Side-chain edits in a minibinder against the RNase adapter RapZ

The binder covers a largely hydrophobic surface of RapZ from Eubacteriales, formed by a strand, a helix and the adjoining loops, with polar and charged groups alongside. Structures and outcomes alike are computed rather than measured, with each effect drawn from a comparison of predicted interfaces.

Target sequence: MELVILTGMSGAGKSIAVDFLEDLGYFCIDNLPPQLLSNLVRTFTAGQGGEGFGVRKAAFVIDVRSAEFFNGTIQALHELDDEHIPYRIIFLDCQDQILISRYKQSRRNHPMGEKIGIVQALADERARLAPLRNMATQVIDTSGLTPRQLRDYLYRQLGDGSGLDERLSVLVESFGFKYGIPADCDEVMDVRFIPNPYYDEKLRPFCGLDQEIREVVLAHPETQTFLAKTLDLLTFVLPYHLREGKVRFTVGVGCTGGRHRSVALAEEVAARLKTAGYRVLVEHRDIDKDPRYKLSRQA

Starting binder, 76 residues: MKSRGKEFTKEEEEEIRRLGRIELRKPKKLVKKVKDKELKENLEVILDWFEKYGDDYADAPSIMALIRKGVEGLLR

The predicted pose of the binder on its target:
């Protein structure tokens, strides 16, 4: 049972977020009377195994309301806490100047704006929503987000296990330093510290796609330590780049010639990122640039 | 009456009220057959609230339809 409280500033994107939560299978309920919240949640979690009513995901959408409504809502959430029912609060925030611009363009009135100017209406709304904002599991600043980017962000945050955004591609690109660093890399990894297999005559005819090279390169303890640290770094930063709206992230892996170590490690980094759930493409920019090796490469 | 930022016409409000009244009748009868005392009590609180105040709540028909379907499935 997944419970979301969706709230935020009027004009910050709540309607877009609701539409997307419905697409993810959330049963969305707008401004439920607070005295019913605990009863409805108990109903959704009741029955045999907590699935008796077929609601696995519910979202309670909260707009600006009276102080009594907000106090009642906060009390209802405390009742859920006392019953150890997990929930999260997502607060959509946006800079006032952007909200003012959106109201001017949309012809919608702020819920309070009819009686006071829009600047004071926004200030009053912030004051009323402050307790929920302070309780929020996540505060999302929508100031720089398009509707598509907000949906992509929510997909990554709320998608279970399959939560990769299909718009993001991670490119793992092997290269040779003697041919220059690719201009499109967001991260560059220098793997020249790994013993060079070129100096083993038995290995010279092969490239990093061949098992013979992969086994030798991956067997070094320093290679395994590098892979662990690199994956830890990449899996840490990639979610942040996704939240910024990046659609491509390029990891360059370089050795001297771009044929042995960098190719083997690029394949392994890509494989481990795929196992971690990322959409990954692999390119070996320089694997065939040395004429001596073109005829030895296997498909 | 408002839902998700949408204001309804008077005709739309009457249709929502009509659907809510229709969707209230069957679950009130079915809940009496629910054996789980805690579930029955929770449902009665919800349905009593909608009987008294549901005409002015836009999501009432959808919530009551969900309750009806859930109780029908439970009683099969």
């Amino acid at each position: 049972m997944e419970l979301v409280i969706l709230t935020g500033m009027s004009g910050a994107g709540k309607s877009i977020a609701v539409d997307f939560l419905e697409d993810l299978g959330y049963f969305c309920i707008d401004n439920l009377p607070p005295q019913l919240l605990s009863n409805l949640v108990r109903t959704f979690t009741a029955g045999q195994g907590g699935e008796g009513f077929g609601v696995r995901k519910a979202a309670f959408v909260i707009d600006v309301r009276s102080a009594e409504f907000f106090n009642g809502t906060i009390q209802a959430l405390h009742e859920l806490d006392d019953e150890h029912i997990p929930y999260r609060i997502i607060f959509l925030d946006c800079q006032d100047q952007i909200l003012i611009s959106r109201y001017k363009q949309s012809r919608r009135n702020h819920p309070m704006g009819e009686k006071i100017g829009i600047v004071q209406a926004l200030a009053d709304e912030r004051a009323r929503l402050a307790p929920l904002r302070n309780m929020a599991t996540q505060v999302i600043d929508t100031s720089g987000l398009t509707p598509r980017q907000l949906r992509d962000y929510l997909y990554r945050q709320l998608g279970d296990g399959s939560g990769l955004d299909e718009r993001l591609s991670v490119l793992v690109e092997s290269f040779g330093f003697k041919y220059g660093i690719p201009a499109d890399c967001d991260e560059v990894m220098d793997v020249r510290f790994i013993p060079n297999p070129y100096y083993d005559e038995k290995l010279r005819p092969f490239c990093g796609l061949d098992q013979e090279i992969r086994e030798v390169v991956l067997a070094h303890p320093e290679t395994q330590t590098f892979l662990a640290k690199t994956l830890d770094l990449l899996t840490f930063v990639l979610p942040y780049h996704l939240r910024e709206g990046k659609v491509r992230f390029t990891v360059g892996v370089g050795c001297t010639g771009g044929r042995h170590r960098s190719v083997a490690l690029a394949e392994e980094v890509a494989a481990r990122l795929k196992t971690a759930g990322y959409r990954v493409l692999v390119e070996h920019r320089d694997i065939d640039k040395d004429p001596r090796y073109k005829l030895s490469r296997q498909a | 009456m408002k839902s998700r930022g949408k204001e309804f016409t008077k005709e739309e409000e009457e249709e929502i009220r009509r659907l809510g009244r229709i969707e209230l009748r069957k679950p009130k009868k079915l809940v009496k057959k629910v054996k789980d005392k805690e579930l029955k009590e929770n449902l009665e609180v919800i349905l009593d609230w909608f009987e008294k105040y549901g005409d002015d709540y836009a999501d009432a028909p959808s919530i009551m339809a969900l309750i009806r379907k859930g109780v029908e499935g439970l009683l099969r």

The binder engages mainly through its second and third helices. Each candidate is made from, and compared with, the baseline, meaning the best design so far.

Candidate 1 changes L to I at position 19, and the predicted interface is plausibly as stable as before. Neither isomer holds a steady contact with the target from this site in the first helix. The baseline stays.

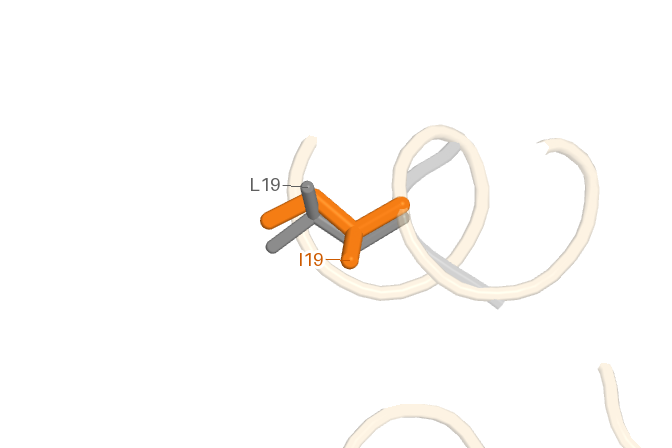
L to I at position 19, with the old side chain gray and the new one orange; target residues, blue in other close-ups, are too distant to appear. These views use one predicted model apiece and draw its polar contacts as dashes; the text follows the consensus of the predictions, so the two can differ.

Candidate 2 combines N to L at position 42, L to I at position 43 and I to F at position 63. On this prediction, binding would be far weaker. In the baseline, binder N42 hydrogen-bonds to target N39, binder L43 rests against target T43 and F53, and binder I63 fits among target F27, I29 and L40. The candidate cannot be placed reliably, so its contacts are unknown. A lost hydrogen bond or crowding by the larger ring may contribute, but no edit can be singled out. All are dropped.

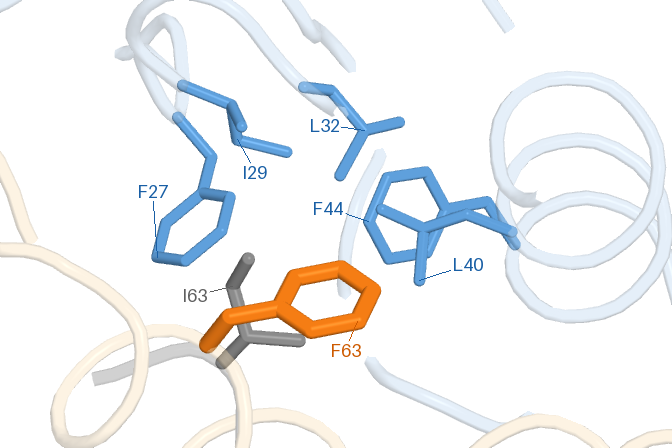
I to F at position 63, overlaid on the baseline pose beside target F27, I29, L32, L40 and F44.

Candidate 3, with N to Q at position 42 and D to N at position 59, gives a predicted affinity loss. In the second helix, Q42 keeps the hydrogen bond to target N39 and adds one to target R42. In the third, N59 still bonds to the backbone of target D30, and both it and binder S3 gain hydrogen bonds to that residue. These additions do not explain the loss, and the baseline stands.

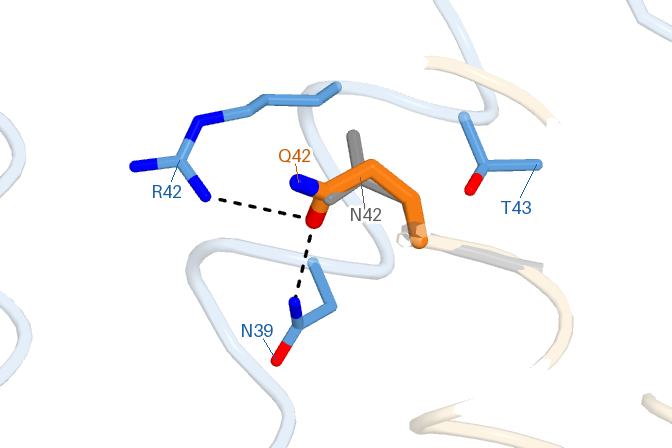
N to Q at position 42, with target N39, R42 and T43.

Candidate 4 changes E to R at position 38 and N to D at position 42. With these edits, the binder is expected to bind better. Binder E38 only grazes target R42, and its replacement has no steady contact. Binder D42 keeps the hydrogen bond to target N39 and adds a salt bridge to target R42, while binder L74 meets target G52. The new charge pair is a likely contributor, although neither edit is tested alone. This becomes the baseline.

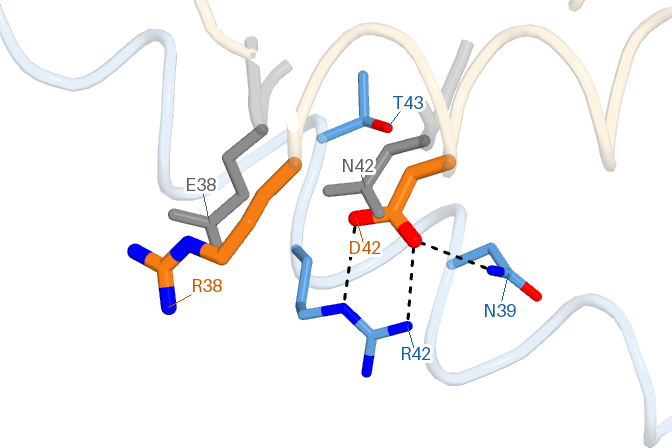
N to D at position 42 and E to R at position 38, with target N39, R42 and T43.

Candidate 5 repeats L to I at position 19 on this baseline, and the modelled interface is plausibly more stable. The site still has no steady target contact. Elsewhere, binder Y57 gains a hydrogen bond to the backbone of target L32, while binder R4, L43 and I63 lose packing against target C28, T43 and L40, respectively. An indirect effect is possible, but the contacts do not show why the outcome differs from candidate 1. The edit is carried forward.

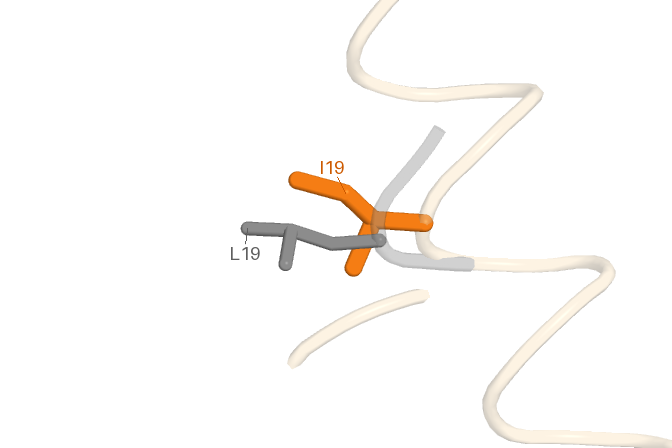
L to I at position 19, with no target residue near enough to draw.

Candidate 6 combines K to R at position 6, V to I at position 71 and G to A at position 73. As predicted here, binding would be essentially no different. Loop position 6 stays without a steady partner, position 71 keeps touching target F53, and A73 gains only a glancing contact with target E51 and G52. None is kept.

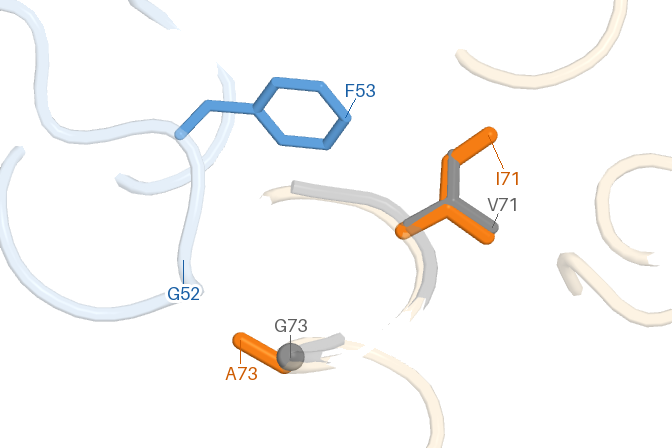
V to I at position 71 and G to A at position 73, with target G52 and F53.

Candidate 7, I to L at position 67, shows a loss in predicted affinity. Both side chains lie against target F53 from the third helix, so the contacts leave the result unexplained, though the branching of isoleucine may fit better. The baseline keeps I67.

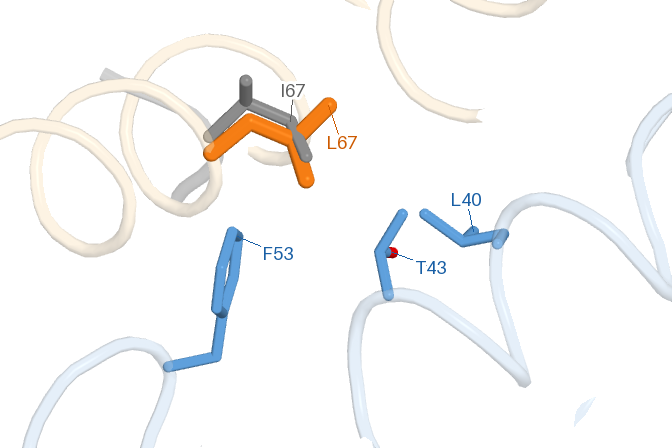
I to L at position 67, with target L40, T43 and F53.

Candidate 8 changes K to R at position 69, and the binder is expected to bind about equally well. Neither basic side chain steadily engages the target from the third helix. The pose shifts and binder Y57 loses its bond to the backbone of target L32, at no evident net cost. The baseline is unchanged.

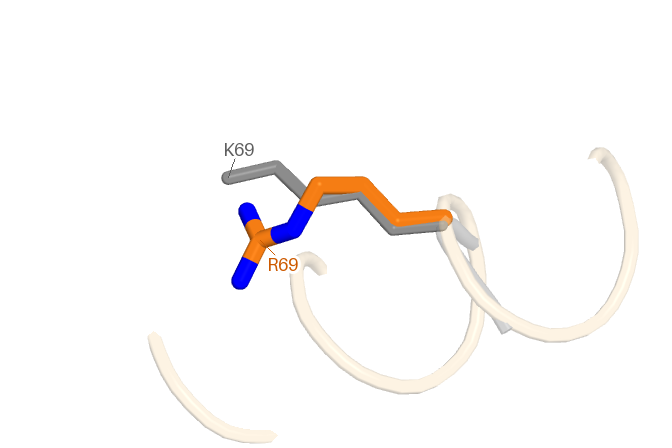
K to R at position 69, with no target residue close enough to show.

Candidate 9 combines L to V at position 47, L to V at position 66 and K to R at position 69. The computed interface is plausibly more stable. Position 47, in the second helix, has no steady target contact before or after. In the third, the shorter V66 keeps target F27 and F44 but gives up V55, R69 brushes target G52, and I63 regains target L40. Smaller side chains may let the helices settle better, but their separate effects are unknown. All three edits enter the baseline.

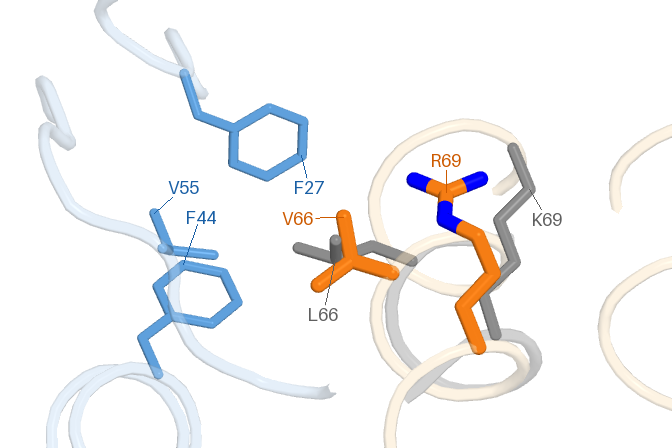
L to V at position 66 and K to R at position 69, with target F27, F44 and V55.

Candidate 10 makes the V to I edit at position 71 alone, which on this prediction leaves binding about the same. Either residue contacts target F53, so the extra carbon appears to add little. The baseline keeps V71.

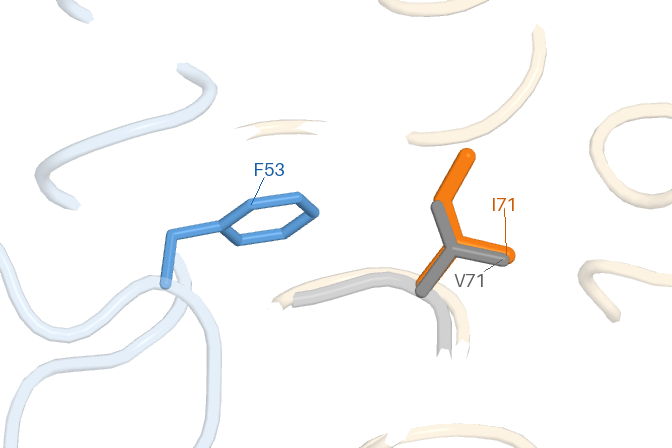
V to I at position 71, with target F53.

Candidate 11, S to T at position 62, gives approximate parity in predicted affinity. Both small hydroxyl residues sit against target F27 from the third helix, suggesting that the added methyl is simply tolerated. The edit is not kept.

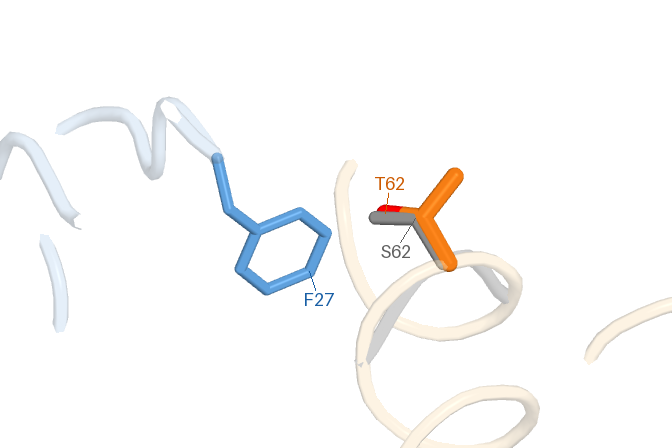
S to T at position 62, with target F27.

Candidate 12 changes D to N at position 42 and F to E at position 50. If both edits are made, the binder is predicted to bind far worse. Binder N42 retains the hydrogen bond to target N39 but loses the salt bridge to target R42. In the second helix, F50 covers target L36, whereas E50 finds no steady partner, and a carboxylate is a poor match for leucine. Either loss could matter, and the baseline stands.

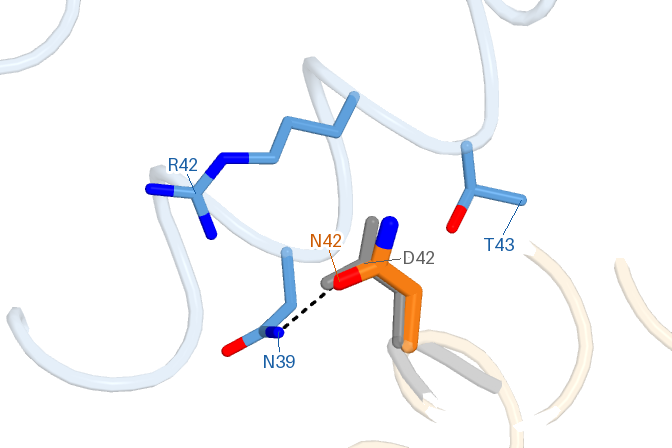
D to N at position 42, with target N39, R42 and T43.

Candidate 13 changes V to I at position 45, leaving the predicted interface plausibly as stable as before. Both residues lean on target N39 from the second helix, and the larger reaches no new partner. The baseline keeps V45.

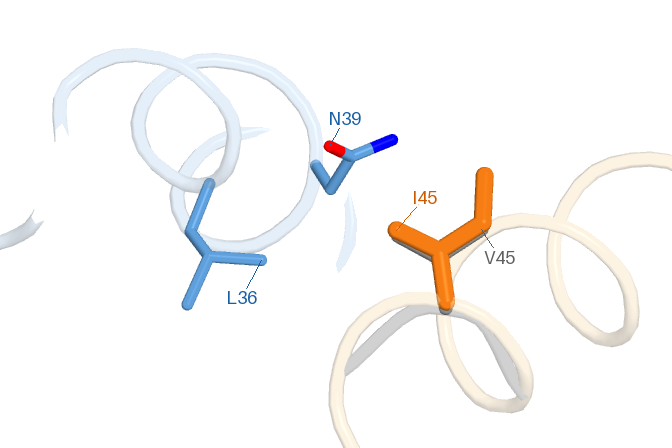
V to I at position 45, with target L36 and N39.

Candidate 14 changes I to M at position 63, which on this prediction would weaken binding. Methionine meets the same target F27, I29 and L40, but binder Y57 loses its bond to the backbone of target L32, and binder S62 leaves target F27. The longer, more flexible side chain may seat the helix less well. The edit is dropped.

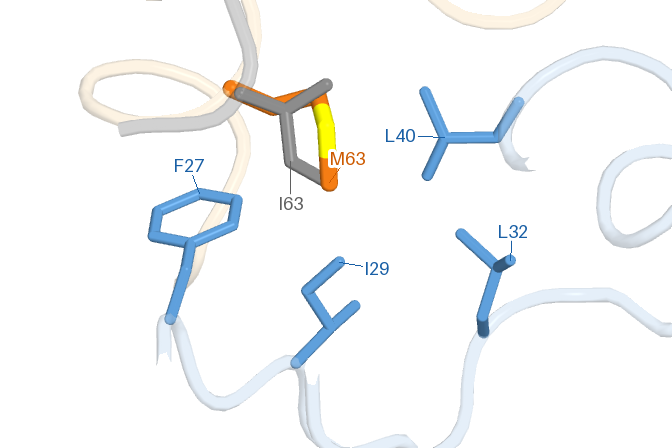
I to M at position 63, with target F27, I29, L32 and L40.

The best design is candidate 9, which differs from the start by I19, R38, D42, V47, V66 and R69. It is predicted to bind far better than the start, and its interface is modelled with confidence. In this complex, binder R38 forms a salt bridge with target E83 but also lies near the like charge of target R42.

Final binder: MKSRGKEFTKEEEEEIRRIGRIELRKPKKLVKKVKDKRLKEDLEVIVDWFEKYGDDYADAPSIMAVIRRGVEGLLR

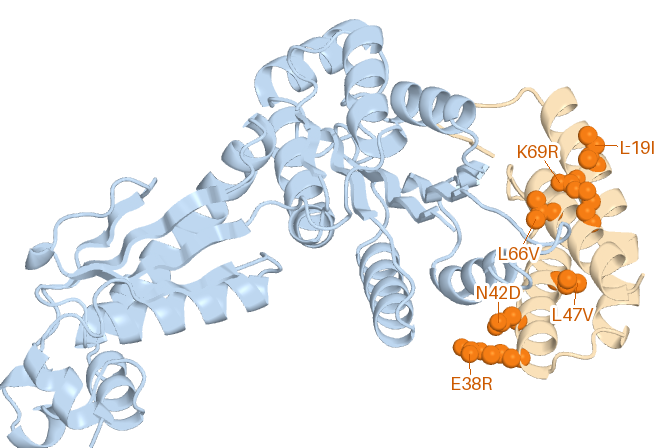
The whole final complex, with the target pale blue, the binder pale orange and side chains that differ from the start as orange spheres.

The predictions favor a closely fitted hydrophobic centre. On the binder's third helix, I63 covers target F27, I29 and L40, V66 meets target F27 and F44, and isoleucine is preferred to leucine at position 67. On the second, L43 and I46 supply aliphatic packing, while aromatic W49 and F50 cover the patch at target P33 and L36.

Around this centre, the favored designs carry an aspartate at position 42, facing target N39 and R42. They retain binder R4, paired with target E22, and hydrogen bonds from binder R4, Y57 and D59 to the target backbone. The predictions disfavor methionine at position 63. Phenylalanine there, glutamate at 50, asparagine at 59 and neutral replacements at 42 also warrant caution, though that evidence comes only from combined edits. Slightly larger side chains at 45, 62 and 71 bring no predicted benefit.